# Fitting a nanobody to a Paenibacillus rhamnosyl transferase

How can a binder cover greasy side chains while accommodating the charges and backbone groups around them? This site on a Paenibacillus rhamnosyl transferase poses that problem, with a phenylalanine-bearing loop beside strands that mix hydrophobic and charged residues.

Target sequence: MSKRIVIESNFNTFGFSPHRLTRPWLENRIQIFREFTLKSLLVQTNQDFMAIFKVVPETEKMINEILAKYPRLPKNIMFVTHQEGMERIKTYAGSCENLYLVRMESDDMYHKSYIQQLHDHRPKPGTLVLINQNGYAYDSIHGEMVPMFRKSPPYYVFLYKTSEFTSGYRIKLPGRATHGNVIELPHEILTPRNFVEVIHRYNSIPRTLPVRGRLSKEEQKKVLKEFMG

Starting nanobody: QVQLVESGGGLVQAGGSLRLSCAASGFDFSDSEMAWYRQAPGKQRELVAAIKANGDTYYADFVKGRFTISRGNAKNTVYLQMNSLSVEDTAVYYCATNIAPFGLEVKKYWGQGTQVTVSS

Backbone model:
Amino acid sequence: MSKRIVIESNFNTFGFSPHRLTRPWLENRIQIFREFTLKSLLVQTNQDFMAIFKVVPETEKMINEILAKYPRLPKNIMFVTHQEGMERIKTYAGSCENLYLVRMESDDMYHKSYIQQLHDHRPKPGTLVLINQNGYAYDSIHGEMVPMFRKSPPYYVFLYKTSEFTSGYRIKLPGRATHGNVIELPHEILTPRNFVEVIHRYNSIPRTLPVRGRLSKEEQKKVLKEFMG
Amino acid sequence: QVQLVESGGGLVQAGGSLRLSCAASGFDFSDSEMAWYRQAPGKQRELVAAIKANGDTYYADFVKGRFTISRGNAKNTVYLQMNSLSVEDTAVYYCATNIAPFGLEVKKYWGQGTQVTVSS
Repeated sequence: MSKRIVIESNFNTFGFSPHRLTRPWLENRIQIFREFTLKSLLVQTNQDFMAIFKVVPETEKMINEILAKYPRLPKNIMFVTHQEGMERIKTYAGSCENLYLVRMESDDMYHKSYIQQLHDHRPKPGTLVLINQNGYAYDSIHGEMVPMFRKSPPYYVFLYKTSEFTSGYRIKLPGRATHGNVIELPHEILTPRNFVEVIHRYNSIPRTLPVRGRLSKEEQKKVLKEFMG
Repeated sequence: QVQLVESGGGLVQAGGSLRLSCAASGFDFSDSEMAWYRQAPGKQRELVAAIKANGDTYYADFVKGRFTISRGNAKNTVYLQMNSLSVEDTAVYYCATNIAPFGLEVKKYWGQGTQVTVSS
């Protein structure tokens, strides 16, 4: 059956700090996006997807000015308001029967094979969500990396019938409105290490990785090549 | 089902202190960013302070070190300790959270507010 894959991310739409609306903050976060997230999307072995990074409407012009300092984004990767994003998804999905909506943070990475894995996937009857429980945590400040497991992570994909999505239906997490309950939905687990959670200088609170299980520098370099090229 | 209930407001003399509390339910408090806003009569609601799930804080410039936001995740409660209060701090104080269900637009939720009145 036909399918479309859309990555959706909140770039600066979440949170209360007015800094997320300022040029210095936006410049720093766009640099982080380009250093990690964009690289992981550019190296996907299958480019048949659309990625939308949702922005606050009053910052759209400023974000476009900042982006214009860099090489143009590929046509399948864009910064748009929520409203324009929904219109773009509707057009992109067209008459395809199935829509995979992929959750992504604007400072994290997916493995270069991830989009291909999603295209190859055939869901069991009744599956609502695909969950990536295995990945890595990467401290980009100190150059440290560990394998990582999260039972109910923010790295998941909702499986929609396109007609239901475009008519306004949305899968709801049970009980609470955050990713912490995604495991409670009818789900399938994708077992490869598909994500890298990145610690960088614009994550606010210092986070230290466990010493036990740190990858050697050679292992780390190999992993980063598979996520960033 | 998201509920935010503020308490701790009241009348206080200039130079005094108050501690506001906001009890939260109906969402994953420990993974949510929380904020305090205030609204004086005839003015727009303005951000006072915010605290991320990881404990990182933001304060509006007018706070000038007088207020401290904190959170008790075990009690699902966010606090605002307000010291050195002045008449200009008189307002209704609101607790707020952002909730962004995946695939939907980010939405703010508000409490009912608690009145803070600072007399000279």

All structures here are modelled, so every effect on binding is a prediction rather than a measurement. Each mutant is built on the best design so far, called the reference, and compared with it. Edits always refer to the nanobody, and numbering runs sequentially along each chain.

## 1. p.Ile99Val and p.Phe102Met

In the binder's CDR3 loop, Ile99 grazes target Phe14 and Ala177, while Phe102 lies against target Glu8, Leu101, Val102, Arg103, Tyr156 and Phe158. What comes of p.Ile99Val with p.Phe102Met?

The mutant is predicted to bind more tightly and becomes the reference. Met102 keeps all those partners except Glu8, Val99 brushes only Phe14, and binder Asp28 leaves target Arg176 and Thr178. Flexible methionine may fit the strands better than a rigid ring, though either edit could be responsible.

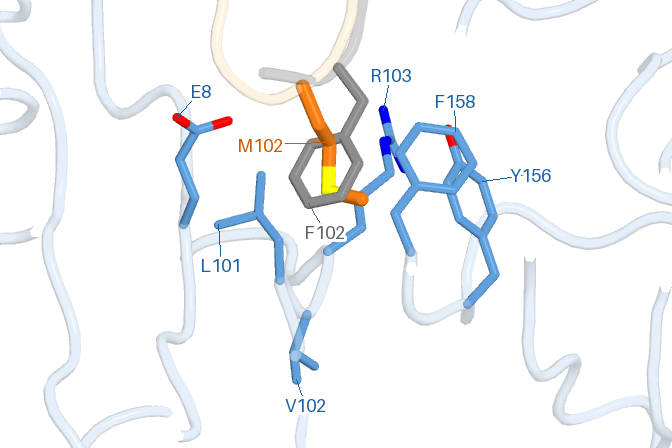
The edit p.Phe102Met beside target Glu8, Leu101, Tyr156 and Phe158, with the old side chain gray, the new one orange and target residues blue. Dashes in these pictures mark polar contacts in a single prediction; some don't hold up in repeat predictions, and the text doesn't count them.

## 2. p.Asn54Asp and p.Asn98Ala

Binder Asn54, in CDR2, just reaches target Ile205. Asn98, in CDR3, rests on target Phe14, Gly15 and Phe16 and hydrogen-bonds to the Gly15 backbone. How do p.Asn54Asp and p.Asn98Ala fare?

Predicted affinity is about the same, and the reference stays. Asp54 has no lasting partner, while Ala98 loses the hydrogen bond but still touches both phenylalanines. That bond therefore seems dispensable.

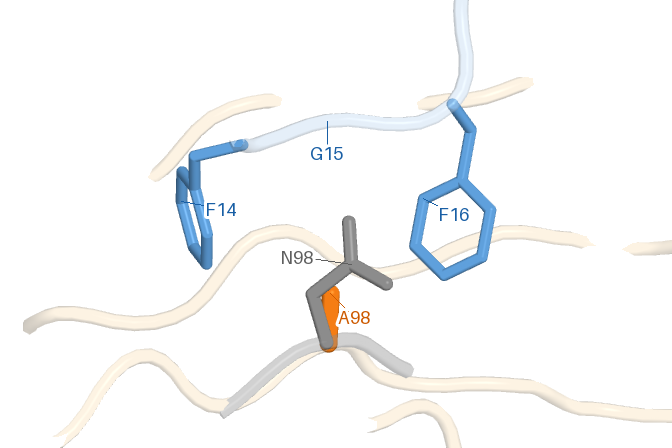
The edit p.Asn98Ala with target Phe14, Gly15 and Phe16.

## 3. p.Phe29Ile and p.Glu33Trp

In CDR1, Phe29 makes no consistent contact with the target, whereas Glu33 lies against target Gly15 and Phe16 and hydrogen-bonds to the latter's backbone. What do p.Phe29Ile and p.Glu33Trp do?

The modelled interaction gets far weaker, and both edits are dropped. No reliable bound arrangement emerges, so new contacts cannot be assigned. Tryptophan may be too bulky here, or replacing Phe29 may disturb the shape of CDR1.

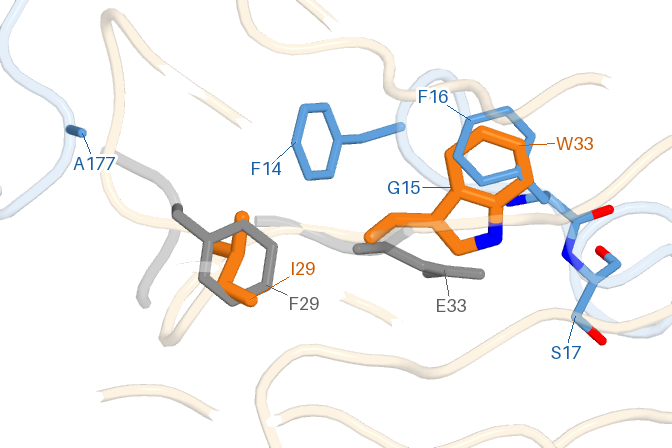
The edits p.Glu33Trp and p.Phe29Ile, laid onto the reference's pose, with target Phe14 through Ser17 and Ala177.

## 4. p.Pro101Glu and p.Leu104Glu

Binder Pro101 has no regular target partner. Further along CDR3, Leu104 leans on target Arg170 and bonds through its backbone to target Lys54. How does the site respond to p.Pro101Glu and p.Leu104Glu?

Predicted affinity rises, and both edits are carried forward. Glu101 touches target Lys172 and hydrogen-bonds to the backbone of target Leu173. Glu104 retains the leucine's contacts and adds a salt bridge to Lys172. Acidic side chains plausibly complement this basic loop, although their separate contributions are unknown.

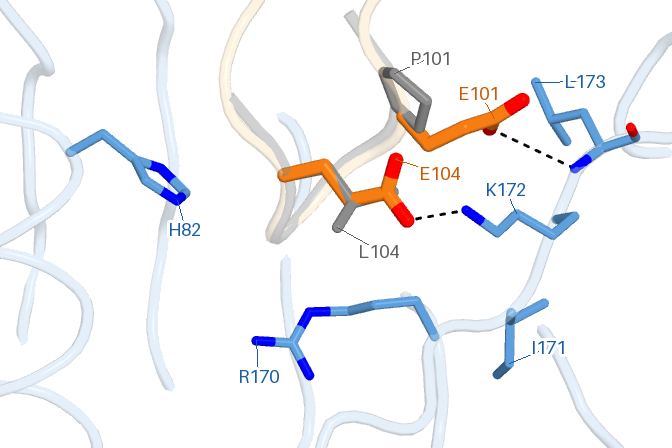
The edits p.Pro101Glu and p.Leu104Glu near target Arg170, Lys172 and Leu173.

## 5. p.Tyr58Phe and p.Gly103Glu

Tyr58 of CDR2 covers target Ser17, Pro18 and His19, and Gly103 of CDR3 makes backbone hydrogen bonds to target Glu8 and Arg170. Where do p.Tyr58Phe and p.Gly103Glu lead?

This mutant is predicted to bind far worse and is set aside. Phe58 keeps the tyrosine's contacts. Glu103 meets target Leu101, Tyr160, Phe165 and Arg170 and hydrogen-bonds to Tyr160, but it loses the backbone bond to Arg170 and brings negative charge close to Glu8. Crowding and repulsion are likely causes, though the paired edits prevent a firm assignment.

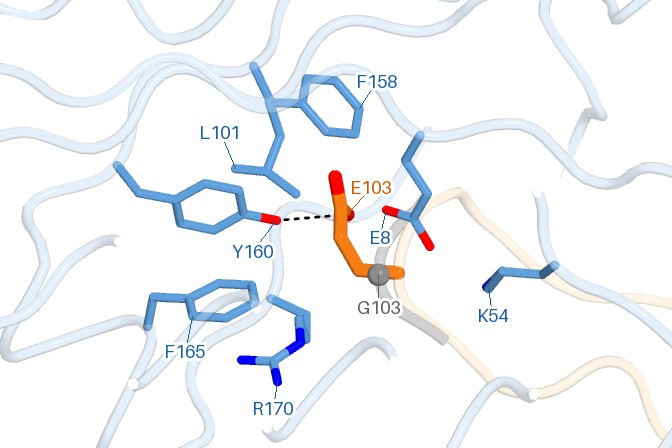
The edit p.Gly103Glu among target Glu8, Leu101, Tyr160, Phe165 and Arg170.

## 6. p.Asp56Met

Asp56 in CDR2 touches target Ser204 and hydrogen-bonds to it. What happens when p.Asp56Met puts a nonpolar chain there?

The modelled interaction hardly changes, so the reference keeps aspartate. Met56 gives up the bond and lies against target Ser204 and Ile205, perhaps an even trade of polar for nonpolar contact.

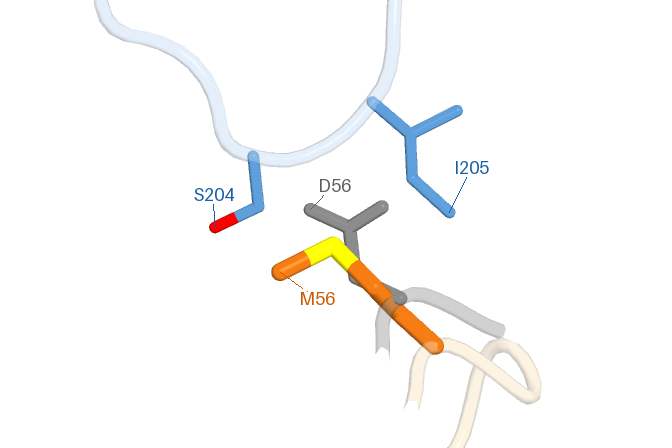
The edit p.Asp56Met beside target Ser204 and Ile205.

## 7. p.Glu33Leu and p.Gly55Ser

Binder Glu33 contacts target Gly15 and Phe16, bonding to the Phe16 backbone, while Gly55 in CDR2 skims target Ile205. What follows from p.Glu33Leu with p.Gly55Ser?

Predicted affinity falls, and neither edit is kept. Leu33 touches target Phe14, Gly15 and Phe16 without the hydrogen bond. Ser55 has no stable partner, and binder Asp56 and Tyr58 lose packing against target Ser204 and Ser17, respectively. The cost may come from leucine's shape or from a shift in CDR2 once its flexible glycine is gone.

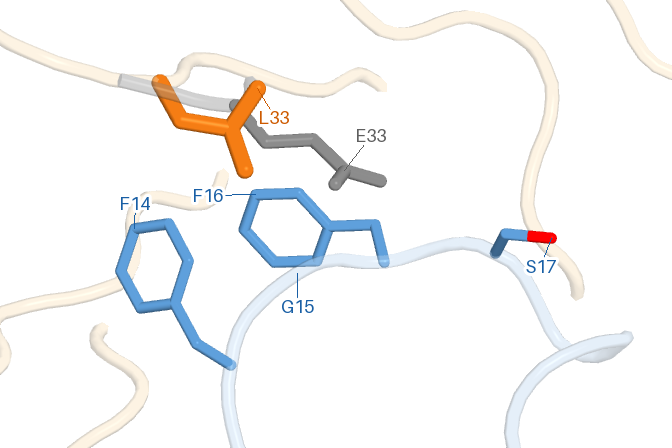
The edit p.Glu33Leu with target Phe14 through Ser17.

## 8. p.Asn54His and p.Val106Leu

In the reference, binder Asn54 rests on target Ile205, and Val106 of CDR3 sits against target Thr13 and Phe14. How do the larger side chains of p.Asn54His and p.Val106Leu compare?

The mutant is predicted to bind more weakly, leaving the reference in place. Both residues keep their partners, so their own contacts do not explain the result. Elsewhere, binder Asn98 loses target Phe14, and binder Glu101 moves from target Lys172 to Tyr156 and Phe158. Added bulk may be displacing CDR3.

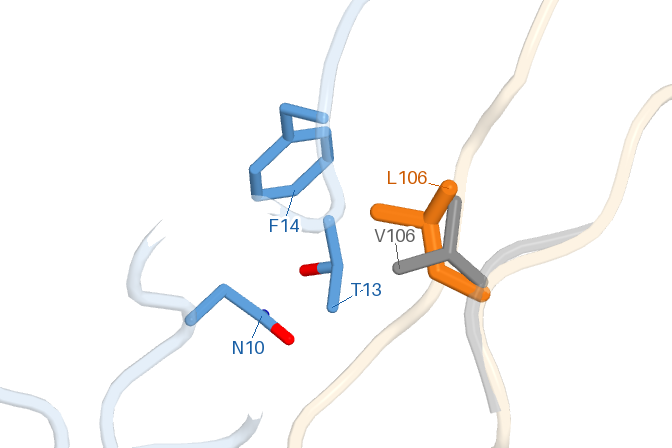
The edit p.Val106Leu near target Asn10, Thr13 and Phe14.

## 9. p.Glu33Val and p.Asn54Val

Binder Glu33 bonds to the backbone of target Phe16, and binder Asn54 meets target Ile205. What if p.Glu33Val and p.Asn54Val make both small and nonpolar?

Predicted binding stays roughly level, and the reference is retained. Val33 contacts target Phe14 and Phe16 without a hydrogen bond, and Val54 still meets Ile205. The bond from position 33 thus appears nonessential, and the leucine and tryptophan mutants may suffer instead from their shape or their accompanying edits.

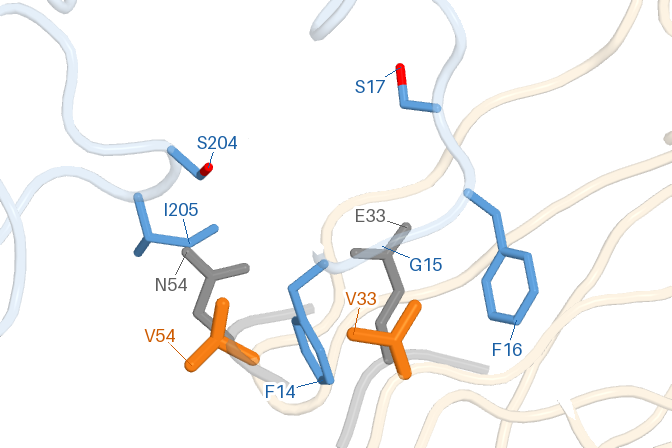
The edits p.Glu33Val and p.Asn54Val with target Phe14, Phe16 and Ile205.

## 10. p.Asp56Leu and p.Tyr58Ile

Within CDR2, Asp56 bonds to target Ser204, and Tyr58 spans target Ser17, Pro18 and His19. What is the effect of p.Asp56Leu with p.Tyr58Ile?

The mutant is predicted to bind about as well as the reference, which stays. Leu56 touches Ser204 without bonding, and Ile58 reaches only Ser17. New contacts may compensate, including binder Ala50 against target Phe16 and a backbone bond between binder Asp28 and target Gly175.

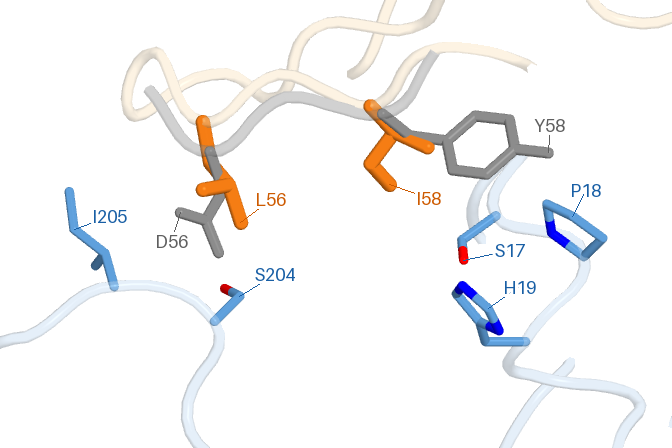
The edits p.Tyr58Ile and p.Asp56Leu with target Ser17, Pro18, His19 and Ser204.

## 11. p.Ala35Leu and p.Tyr58Asn

Ala35 of CDR1 sits against target Phe16, while binder Tyr58 covers target Ser17 through His19. How does p.Ala35Leu perform together with p.Tyr58Asn?

Predicted affinity falls sharply, and the pair is discarded. Asn58 loses steady contact with the target. Leu35 still touches Phe16, now joined by binder Trp110, but binder Glu33 loses its hold on Gly15 and Phe16. Leucine may push Phe16 out of position, and uncovering the neighbouring target residues may also matter.

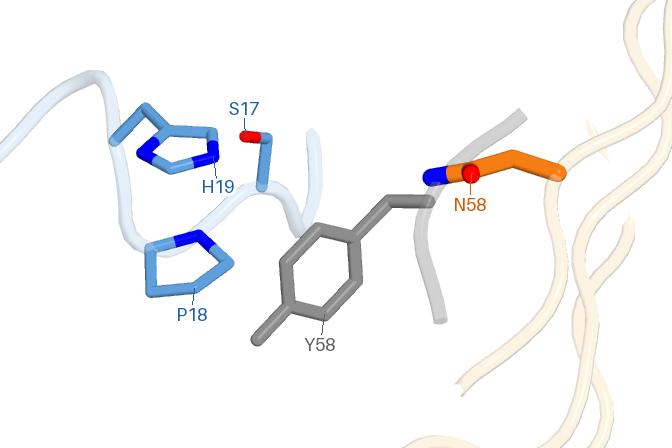
The edit p.Tyr58Asn beside target Ser17, Pro18 and His19.

## 12. p.Asn98Glu

Binder Asn98 lies along target Phe14, Gly15 and Phe16, hydrogen-bonded to the Gly15 backbone. What does p.Asn98Glu do on its own?

The modelled interaction gets stronger, making this mutant the reference. Glu98 has the same partners and hydrogen bond, and binder Ala50 now touches target Phe16. The longer side chain may seat the target loop better, but such similar contacts leave the gain largely unexplained.

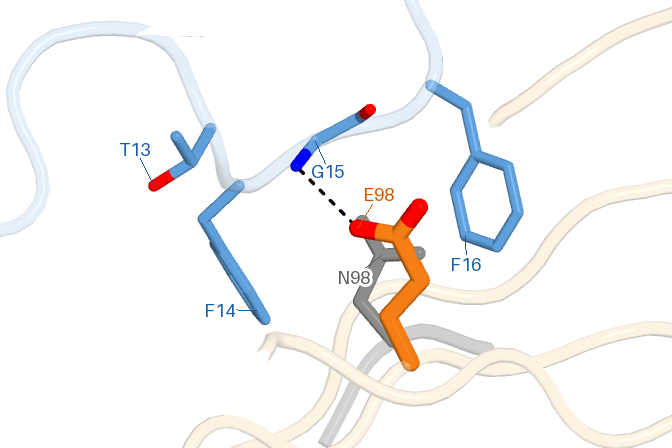
The edit p.Asn98Glu with target Thr13 through Phe16.

## 13. p.Ala50Asp and p.Tyr58Arg

In CDR2, Ala50 borders target Phe16, and Tyr58 rests on target Ser17 through His19. What results when p.Ala50Asp and p.Tyr58Arg introduce charges?

The mutant is predicted to bind worse and is not kept. Asp50 still meets Phe16, Arg58 retains only Ser17, and binder Glu33 and Asp56 lose their hydrogen bonds, although polar contacts form elsewhere. Isoleucine at 58 has similarly limited reach without an evident penalty, so the likelier cost is charge, perhaps a carboxylate shielded from water by Phe16.

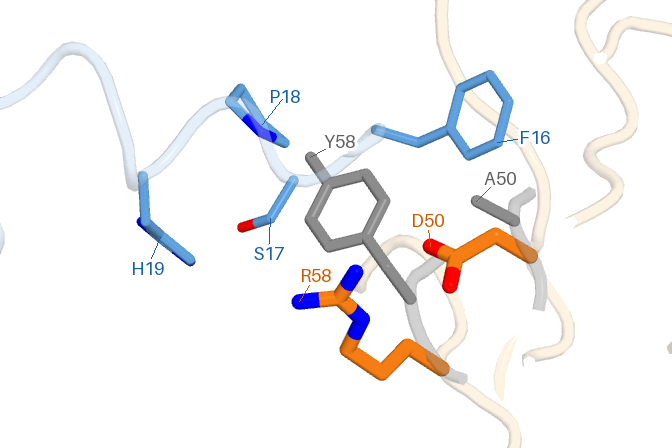
The edits p.Tyr58Arg and p.Ala50Asp with target Phe16 through His19.

## 14. p.Gly103Arg

Binder Gly103 bonds through its backbone to target Glu8 and Arg170. With that acidic residue nearby, how does p.Gly103Arg fare?

It is predicted to bind far more weakly, so glycine stays. Arg103 contacts target Leu101, Tyr160, Phe165 and Arg170, and its backbone bonds to target His82 in place of the earlier partners. Binder Met102 loses target Val102 and Tyr156, and binder Glu104 loses its bond to target Lys54. Since mutants with either charge here do poorly, this turn probably needs glycine's small size or backbone freedom.

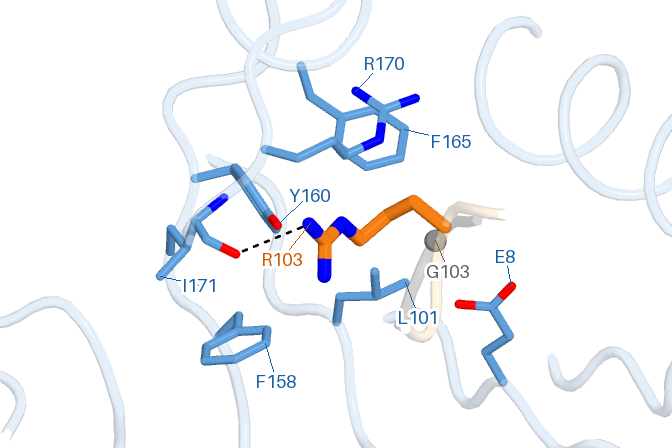
The edit p.Gly103Arg among target Glu8, Leu101, Tyr160, Phe165 and Arg170.

## What the predictions favor

The best design in the series carries p.Asn98Glu, p.Ile99Val, p.Pro101Glu, p.Phe102Met and p.Leu104Glu. It is predicted to bind far better than the start, and its interface is modelled with confidence.

Final nanobody: QVQLVESGGGLVQAGGSLRLSCAASGFDFSDSEMAWYRQAPGKQRELVAAIKANGDTYYADFVKGRFTISRGNAKNTVYLQMNSLSVEDTAVYYCATEVAEMGEEVKKYWGQGTQVTVSS

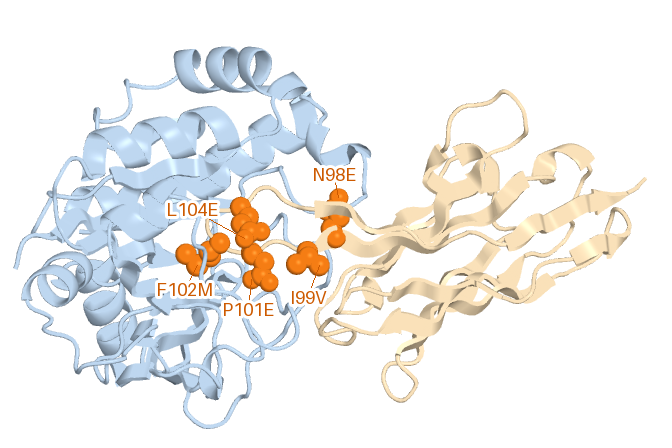
The whole final complex, with the target pale blue, the binder pale orange and side chains that differ from the start as orange spheres.

The predictions favor a snug, largely nonpolar cradle for target Phe16, including binder Ala35, Ala50, Ala96 and the framework residues Tyr37 and Leu47. Binder Ala100 and Val106 cover target Phe14, while binder Glu33 and Glu98 bond to that loop's backbone. Glutamate is the preferred residue among those tried at 98, and valine appears tolerable at 33.

In CDR3, the favored combination has valine at 99, methionine at 102 against the target's strands, glycine at 103, and glutamates at 101 and 104 facing the loop around target Lys172. Binder positions 54 and 56 seem more permissive, and 58 appears to accept tyrosine or a sizeable hydrophobic residue.

The clearest thing to avoid is a large side chain at binder position 103. With less certainty, because the evidence comes from paired edits, the predictions also discourage extra bulk at 33, 35 and 106, a charge at 50, and a short polar residue at 58.